Scientist: The target is the transcriptional regulator MraZ from Shewanella putrefaciens: MFRGASAINLDTKGRIAIPVRYREPLQLEHQGRIVITVDIQSACLLLYPIHEWELIEAKLLKLSDTDKTQRSLKRLLLGYAHEVELDGNGRILLPPPLRQYANLDKRIMLVGQLNKFELWDEQAWLQQIDECQETIRSEELANNERLADFSL

The starting minibinder is: MSYEIKITYLDDGDVIIQIHFEDENGKKFLLEVPVEEEDKVDNYEELAEKIAEEFEEELESGLPEYQLRGFKDENGNVEFNMPVPESLLQ

A model of the two together, with the target as the first chain:
């Protein structure tokens, strides 16, 4: 499972180097295949190892094509979806539309999210962390029904 | 702290510098520094040694930026990926 944030760079050719610790698991368990798409709530990208993406596709297949919200979700996630492959040196190419969507500059944060990654512009990530902290400070955890029994 | 340098020359002209540090307690740090063809230098071994020395000093200083940018894996090893400092490019 993927955890923590890794500061990496976008090279002049639009590639990023996947952290060394992830290269072997991705090659062995997912044939080096990754699907990149957009997040719907934040200006970041989602990177799914191919077999995790297949689980997402199965969920998307069950959504209604006539419900406006469900159709919009499918259009965004599938319409932006691009399969890329780790090259022999652990790099992947980020397609230009995806780089534009997340407003990526040279400094990038790759954030592990258990079964997938988020990819952020570094400055946007730092701002997002501040916003996450403010959200938690402004709300008692016990008031959220799904968090009422959560403890560290 | 000790370190070992590995330099990989890629077919597209890029170079990957990897520096493996180990402290006295056996804790390991990996610094990966990609060097694009456009930033090529005359002596990658010399560049890698300068990077290693600067990074070792930053690790020992305990700068907060390292604490935020380094990733600790399941085994307690730490990984960084950083660009070549422009002051070290020719």
């Amino acid at each position: 499972m993927f955890r923590g944030a890794s500061a990496i760079n976008l090279d002049t050719k639009g590639r990023i180097a996947i952290p060394v610790r992830y290269r072997e698991p991705l090659q062995l368990e997912h044939q080096g295949r990754i699907v990149i798409t957009v997040d719907i709530q934040s200006a970041c990208l989602l990177l799914y190892p191919i077999h995790e993406w297949e689980l997402i596709e199965a969920k998307l297949l069950k959504l209604s094509d006539t419900d406006k919200t469900q159709r919009s979700l499918k259009r965004l996630l599938l319409g932006y979806a691009h399969e890329v492959e780790l090259d022999g040196n652990g790099r992947i190419l980020l397609p230009p539309p995806l780089r534009q969507y997340a407003n990526l500059d040279k400094r990038i944060m790759l954030v592990g999210q258990l079964n997938k990654f988020e990819l952020w512009d570094e400055q946007a990530w730092l701002q997002q962390i501040d916003e996450c902290q403010e959200t938690i400070r402004s709300e008692e955890l016990a008031n959220n029904e799904r968090l009422a029994d959560f403890s560290l | 702290m000790s370190y070992e340098i590995k330099i990989t020359y890629l077919d597209d002209g890029d170079v990957i510098i990897q520096i493996h540090f180990e402290d006295e307690n056996g804790k390991k740090f990996l610094l990966e520094v990609p060097v694009e063809e456009e930033d090529k230098v005359d002596n990658y071994e010399e560049l890698a040694e300068k990077i290693a020395e600067e990074f070792e000093e930053e690790l020992e200083s305990g700068l907060p930026e390292y604490q935020l940018r380094g990733f600790k894996d399941e085994n307690g090893n730490v990984e960084f990926n950083m660009p070549v400092p422009e002051s070290l490019l020719q």

Colleague: However plausible they seem, all the structures and binding effects here are computed, not measured.

Scientist: What does Leu10Phe + Leu30Ile do to the binder? Its Leu10 rests against target Asn89, and its Leu30 against target Val20.

Colleague: The calculation disfavors the pair, so the starting design stays. No reliable binding arrangement emerges. A bulkier ring or a branch nearer the backbone may fit poorly at these strand positions, but the two effects can't be separated.

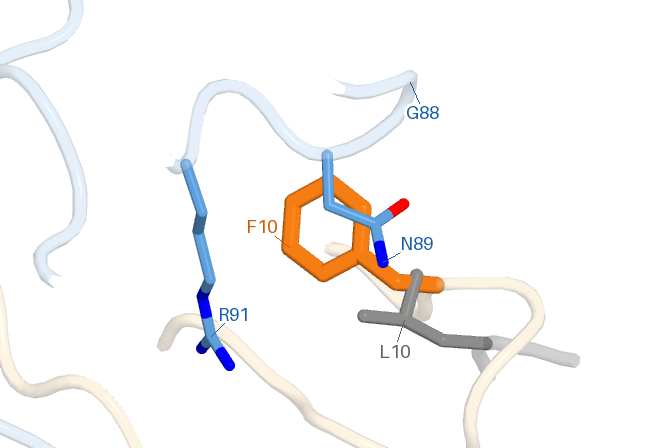
Leu10Phe is shown with the old side chain in gray, the new one in orange, and target Gly88, Asn89 and Arg91 in blue. These views use one predicted model apiece and draw its polar contacts as dashes; only those that persist from model to model count as bonds in the text.

Scientist: What about Gln18Ala + Glu36Lys? Binder Gln18 only grazes target Val20. Binder Glu36, in a loop, lies against target Asp11 and hydrogen-bonds to target Thr12, including its backbone.

Colleague: That is a predicted loss, and the binder's placement becomes uncertain. Lysine looks attractive beside an aspartate, but it cannot accept hydrogen bonds as glutamate does, which may matter more here.

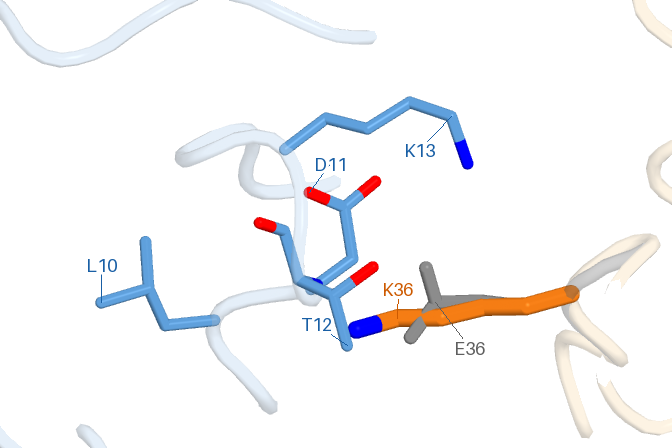
Glu36Lys is overlaid on the earlier design's pose, beside target Asp11, Thr12 and Lys13.

Scientist: And Lys27Glu + Pro34Thr? Both sit in the binder's third strand, without lasting target contact.

Colleague: They are predicted to be neutral and aren't kept. Neither new residue engages the target, which may be why even a charge reversal makes little difference.

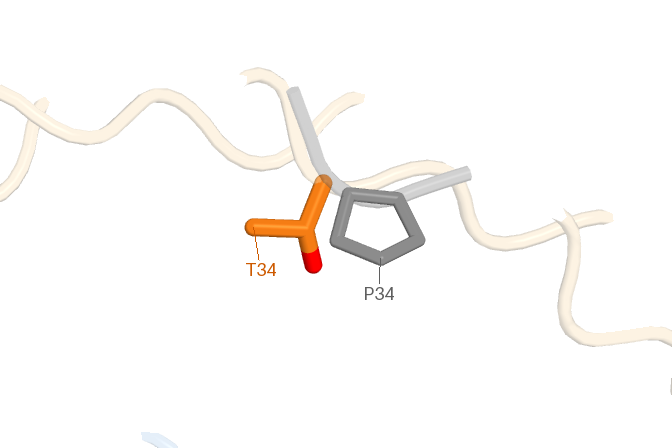
Pro34Thr is shown with no target residue close enough to draw.

Scientist: How does Val78Ser + Asn81Gln fare? In the binder's fifth strand, Val78 has no regular partner, while Asn81 touches target Ile8.

Colleague: It is favored by the calculation and becomes the best design so far. Binder Gln81 keeps that contact and adds a hydrogen bond to the backbone of target Ala17, although binder Arg69 loses its contact with target Ala7. Glutamine's extra reach is a plausible reason, but binder Ser78 could contribute without a contact of its own.

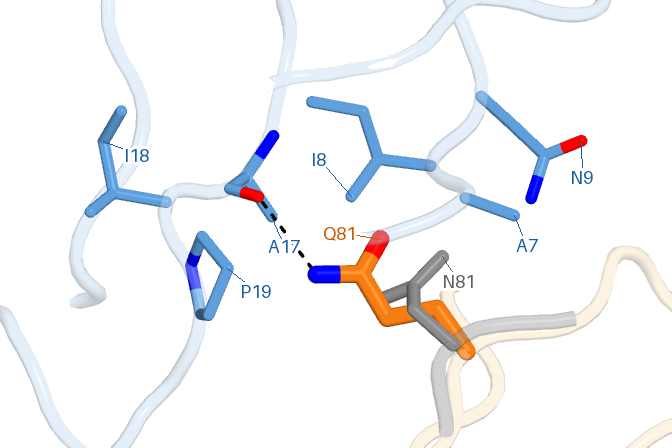
Asn81Gln appears with target residues including Ile8 and Ala17.

Scientist: Building on that, what about Asp14Tyr + Glu79Tyr? Binder Asp14 forms salt bridges with target Lys13, Arg15 and Arg91. Binder Glu79 pairs with target Arg21 and hydrogen-bonds to the backbone of target Val20 and Arg21.

Colleague: The predicted loss is large, and no dependable model of the complex results. Tyrosine is bulky and uncharged, so it probably cannot replace a carboxylate among these basic residues. Either change could be responsible.

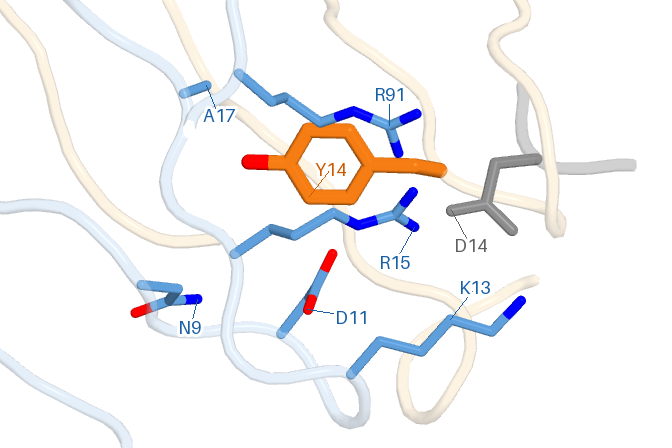
Asp14Tyr is shown among target Asp11, Lys13, Arg15 and Arg91.

Scientist: Take Glu36Ala + Phe71Trp. Binder Glu36 now also has a salt bridge to target Lys13, and binder Phe71 lies against target Gly4 and Arg21.

Colleague: This design is predicted to be deleterious. Tryptophan keeps the same partners, whereas alanine loses all of glutamate's. That points toward the missing polar contacts, though the larger ring may have its own cost.

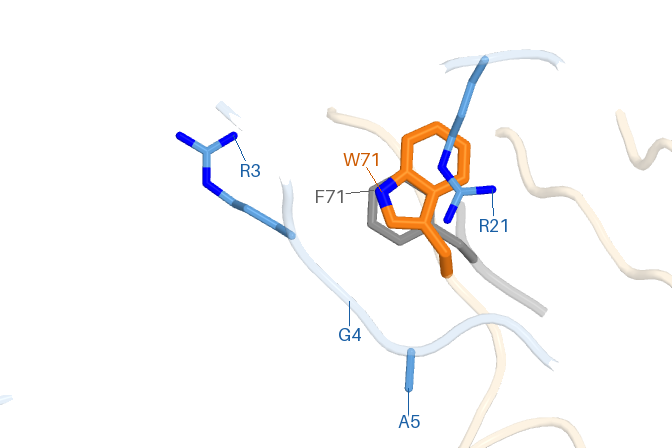
Phe71Trp appears beside target Arg3, Gly4, Ala5 and Arg21.

Scientist: What happens with Asp12Leu + Glu32Gln? Binder Asp12 reaches from a loop to target Arg15 and Arg91, and binder Glu32 from a strand to target Arg23, all through salt bridges.

Colleague: The calculation strongly disfavors it and cannot place the binder with confidence. Both changes remove a negative charge facing arginine, so lost electrostatic attraction is the likely reason.

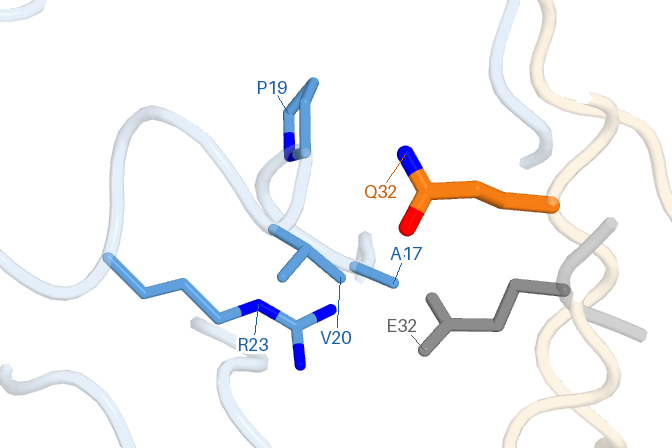
Glu32Gln is drawn with target Ala17, Pro19, Val20 and Arg23.

Scientist: And Leu63Asn + Tyr66Val? These lie in a binder loop and the second helix, neither in steady contact with MraZ.

Colleague: They give a predicted gain, making this the best design so far, and both carry forward. The new residues don't engage the target either, so the contacts leave the gain unexplained.

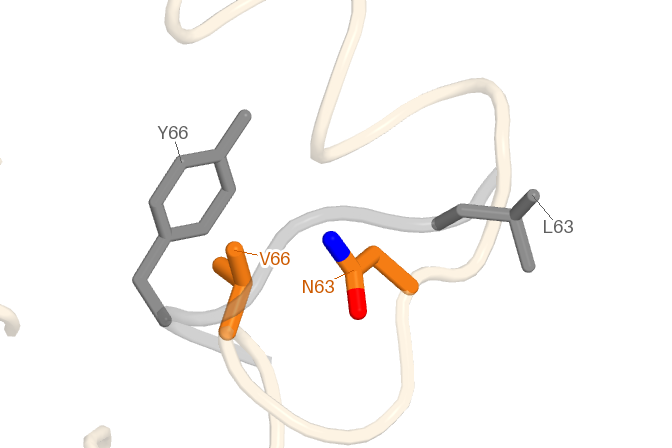
Leu63Asn + Tyr66Val is shown with no target residue near enough to include.

Scientist: What about Asp12Met + Arg69Trp? Binder Asp12 bridges its two target arginines. Binder Arg69, in the second helix, again touches target Ala7 and pairs with target Glu122, close to target Arg107.

Colleague: That is predicted to be strongly deleterious. Tryptophan settles against target Ala5, Met109, Trp125 and Leu126, but methionine finds no stable partner, and the salt bridges at both positions disappear. The new hydrophobic packing apparently cannot make up for them.

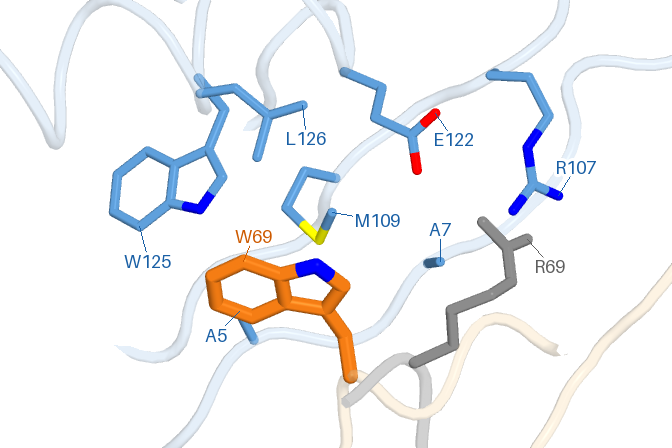
Arg69Trp appears among target Ala5, Met109, Glu122, Trp125 and Leu126.

Scientist: How about Glu36Trp + Phe71Tyr? The binder's glutamate holds the target loop from Asp11 to Lys13, and its phenylalanine meets target Gly4 and Arg21.

Colleague: A large predicted loss follows, with no trustworthy pose. Tryptophan cannot reproduce glutamate's charge or accept its hydrogen bonds, which makes it the likelier cause, although this design alone doesn't clear the tyrosine.

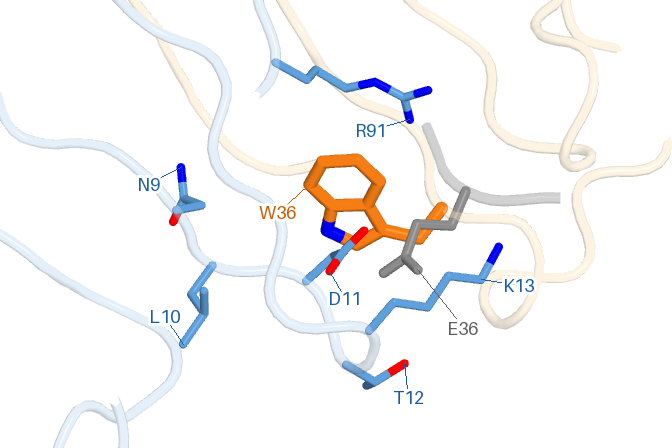
Glu36Trp is shown near target Asp11, Thr12, Lys13 and Arg91.

Scientist: Consider Asp14Glu + Glu36Gln. Binder Asp14, in the second strand, bridges target Lys13, Arg15 and Arg91, and binder Glu36 shares that lysine.

Colleague: It is heavily disfavored by the calculation, and the binding geometry is unresolved. An extra methylene may push the first carboxylate out of position, while the amide removes the second one's charge. Even similar side chains may not be interchangeable in such a network.

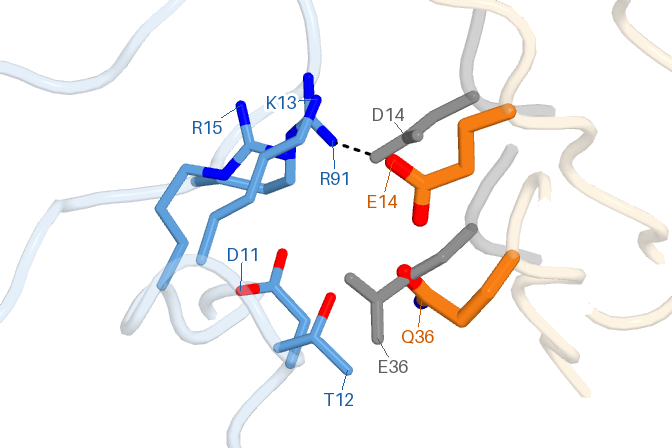
Asp14Glu + Glu36Gln is drawn with target Asp11, Thr12, Lys13, Arg15 and Arg91.

Scientist: What does Leu30Trp + Glu36Arg do? Binder Leu30 touches target Val20, and binder Glu36 bonds to target Thr12 and Lys13.

Colleague: It brings a large predicted loss and no convincing complex. Arginine could repel the target lysine, and tryptophan could crowd the valine, but neither explanation is tested alone.

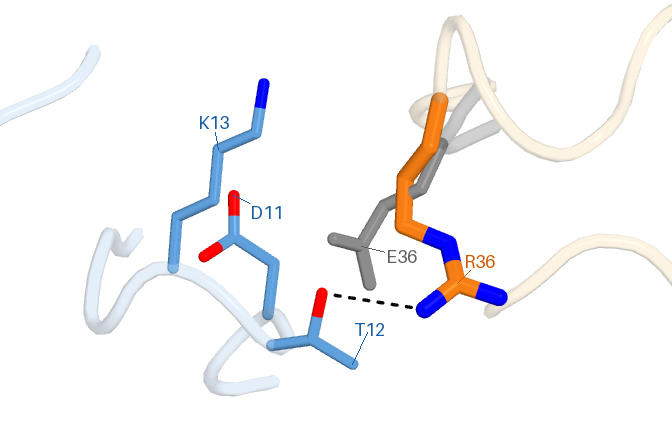
Glu36Arg appears beside target Asp11, Thr12 and Lys13.

Scientist: And Glu32Ile + Glu36Ser? These binder glutamates pair with target Arg23 and Lys13, respectively.

Colleague: The pair is predicted to be highly deleterious, leaving the binder's position in doubt. Serine can hydrogen-bond, but it is short and neutral, and isoleucine is nonpolar. Giving up two separate salt bridges probably costs too much.

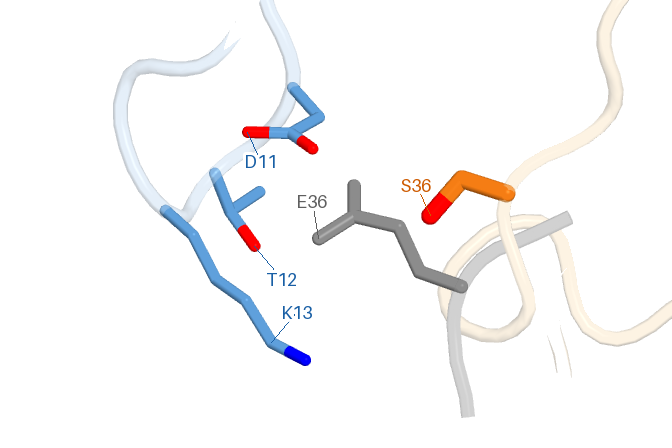
Glu36Ser is shown with target Asp11, Thr12 and Lys13.

Scientist: What about Phe29Tyr + Pro34Asn? Neither of these residues in the binder's third strand consistently touches the target.

Colleague: This is predicted to be beneficial and becomes the best design so far. Neither replacement gains a steady contact, but binder Ile16 now rests against target Asn89. Replacing proline may let the sheet adjust, although threonine there was part of a neutral design, so proline removal alone is a doubtful explanation.

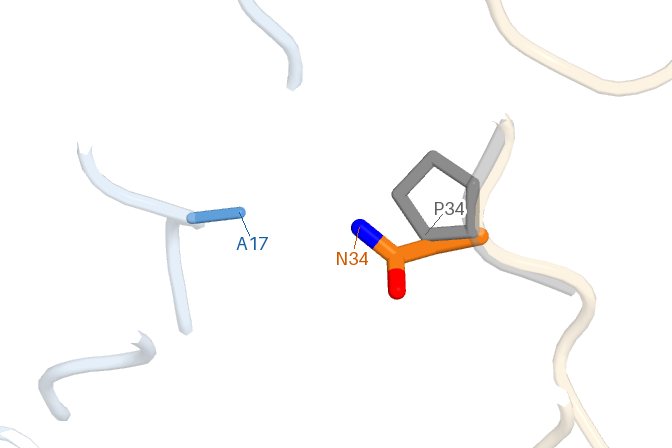
Pro34Asn is drawn near target Ala17.

Scientist: From there, how does Leu59Ile + Phe71Tyr fare? Binder Leu59, in the first helix, has no regular target partner, and binder Phe71, in the fourth strand, meets target Gly4 and Arg21.

Colleague: The prediction is neutral, so the changes aren't kept. Isoleucine stays out of contact and tyrosine keeps both partners. That strengthens the suspicion that Glu36Trp drove the earlier loss when paired with Phe71Tyr.

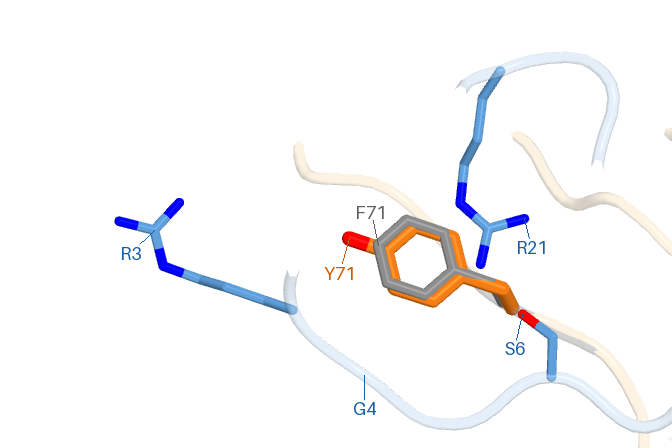
Phe71Tyr appears with target Arg3, Gly4, Ser6 and Arg21.

Scientist: And Ser2Thr + Phe71Tyr? Binder Ser2, in the first strand, lacks a stable contact, while the phenylalanine has the same two partners.

Colleague: There is neither a predicted gain nor a loss. Threonine adds no contact, and tyrosine again lies against target Gly4 and Arg21, suggesting that the ring does the packing with or without a hydroxyl.

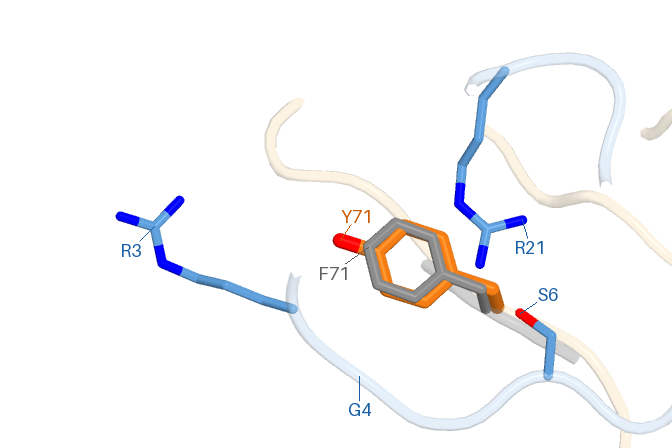
Target Arg3, Gly4, Ser6 and Arg21 are drawn around Phe71Tyr.

Scientist: What happens with Asp12Glu + Met82Gly? Binder Asp12 bridges target Arg15 and Arg91, and binder Met82 just brushes target Asn9.

Colleague: The calculation disfavors it. Glutamate keeps both salt bridges and glycine keeps the marginal contact, so the contacts don't explain the loss. The longer acid may be harder to hold in place, or glycine may loosen the fifth strand.

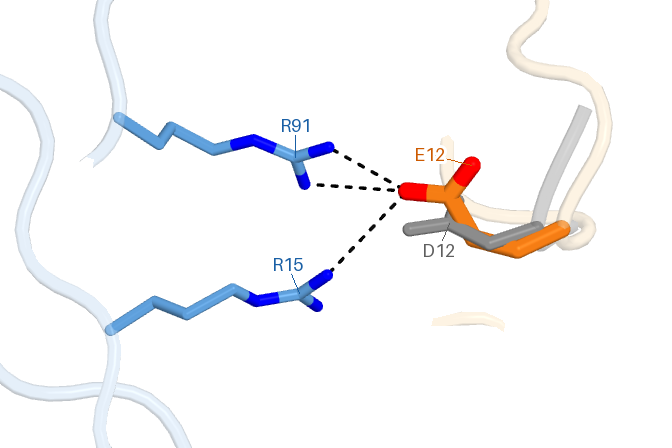
Asp12Glu is shown beside target Arg15 and Arg91.

Scientist: What about Glu56Ile + Phe71Tyr? Binder Glu56, in the first helix, makes no lasting target contact, and binder Phe71 still touches target Gly4 and Arg21.

Colleague: It is predicted to be neutral and isn't carried forward. Isoleucine finds no partner and tyrosine preserves the packing, so the interface probably changes little.

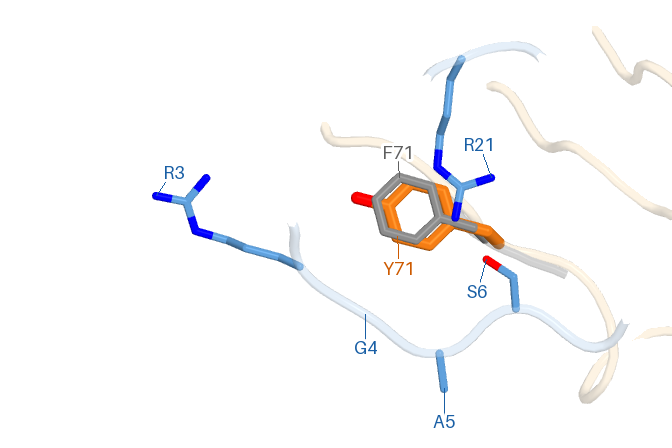
Phe71Tyr is drawn with target Arg3, Gly4, Ala5, Ser6 and Arg21.

Scientist: Which design is best overall?

Colleague: The one with Phe29Tyr + Pro34Asn + Leu63Asn + Tyr66Val + Val78Ser + Asn81Gln. It shows a large predicted gain over the start, and its interface is modelled with confidence. Its sequence is: MSYEIKITYLDDGDVIIQIHFEDENGKKYLLEVNVEEEDKVDNYEELAEKIAEEFEEELESGNPEVQLRGFKDENGNSEFQMPVPESLLQ

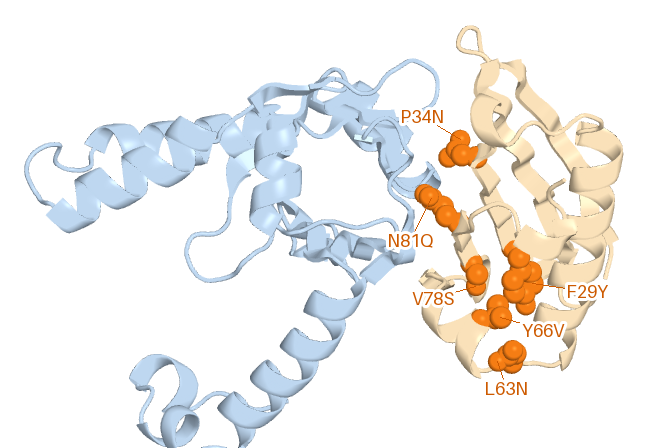
The whole final complex shows the target in pale blue, the binder in pale orange, and the side chains that differ from the start as orange spheres.

Scientist: So what does MraZ want from a binder?

Colleague: The predictions favor well-placed acids facing its basic residues. Binder Asp12 and Asp14 meet target Arg15 and Arg91, while binder Asp14, Glu36 and Glu38 share target Lys13. Binder Glu32 pairs with target Arg23, and binder Glu79 with target Arg21. The glutamates at binder positions 36 and 79 also hydrogen-bond to the target backbone, as does glutamine at 81.

Around them, the favored design keeps aliphatic side chains, with binder Leu10 and Ile16 on target Asn89 and binder Leu30 on target Val20. Binder Arg69 supplies a positive charge for target Glu122, and binder position 71 takes either phenylalanine or tyrosine.

The predictions argue against neutralizing the interface acids, lengthening the aspartates, or swapping the contacting leucines for aromatics, though all that evidence comes from paired changes. Above all, they favor keeping binder Glu36 despite the like charge of nearby target Asp11, since every design that replaces it is disfavored.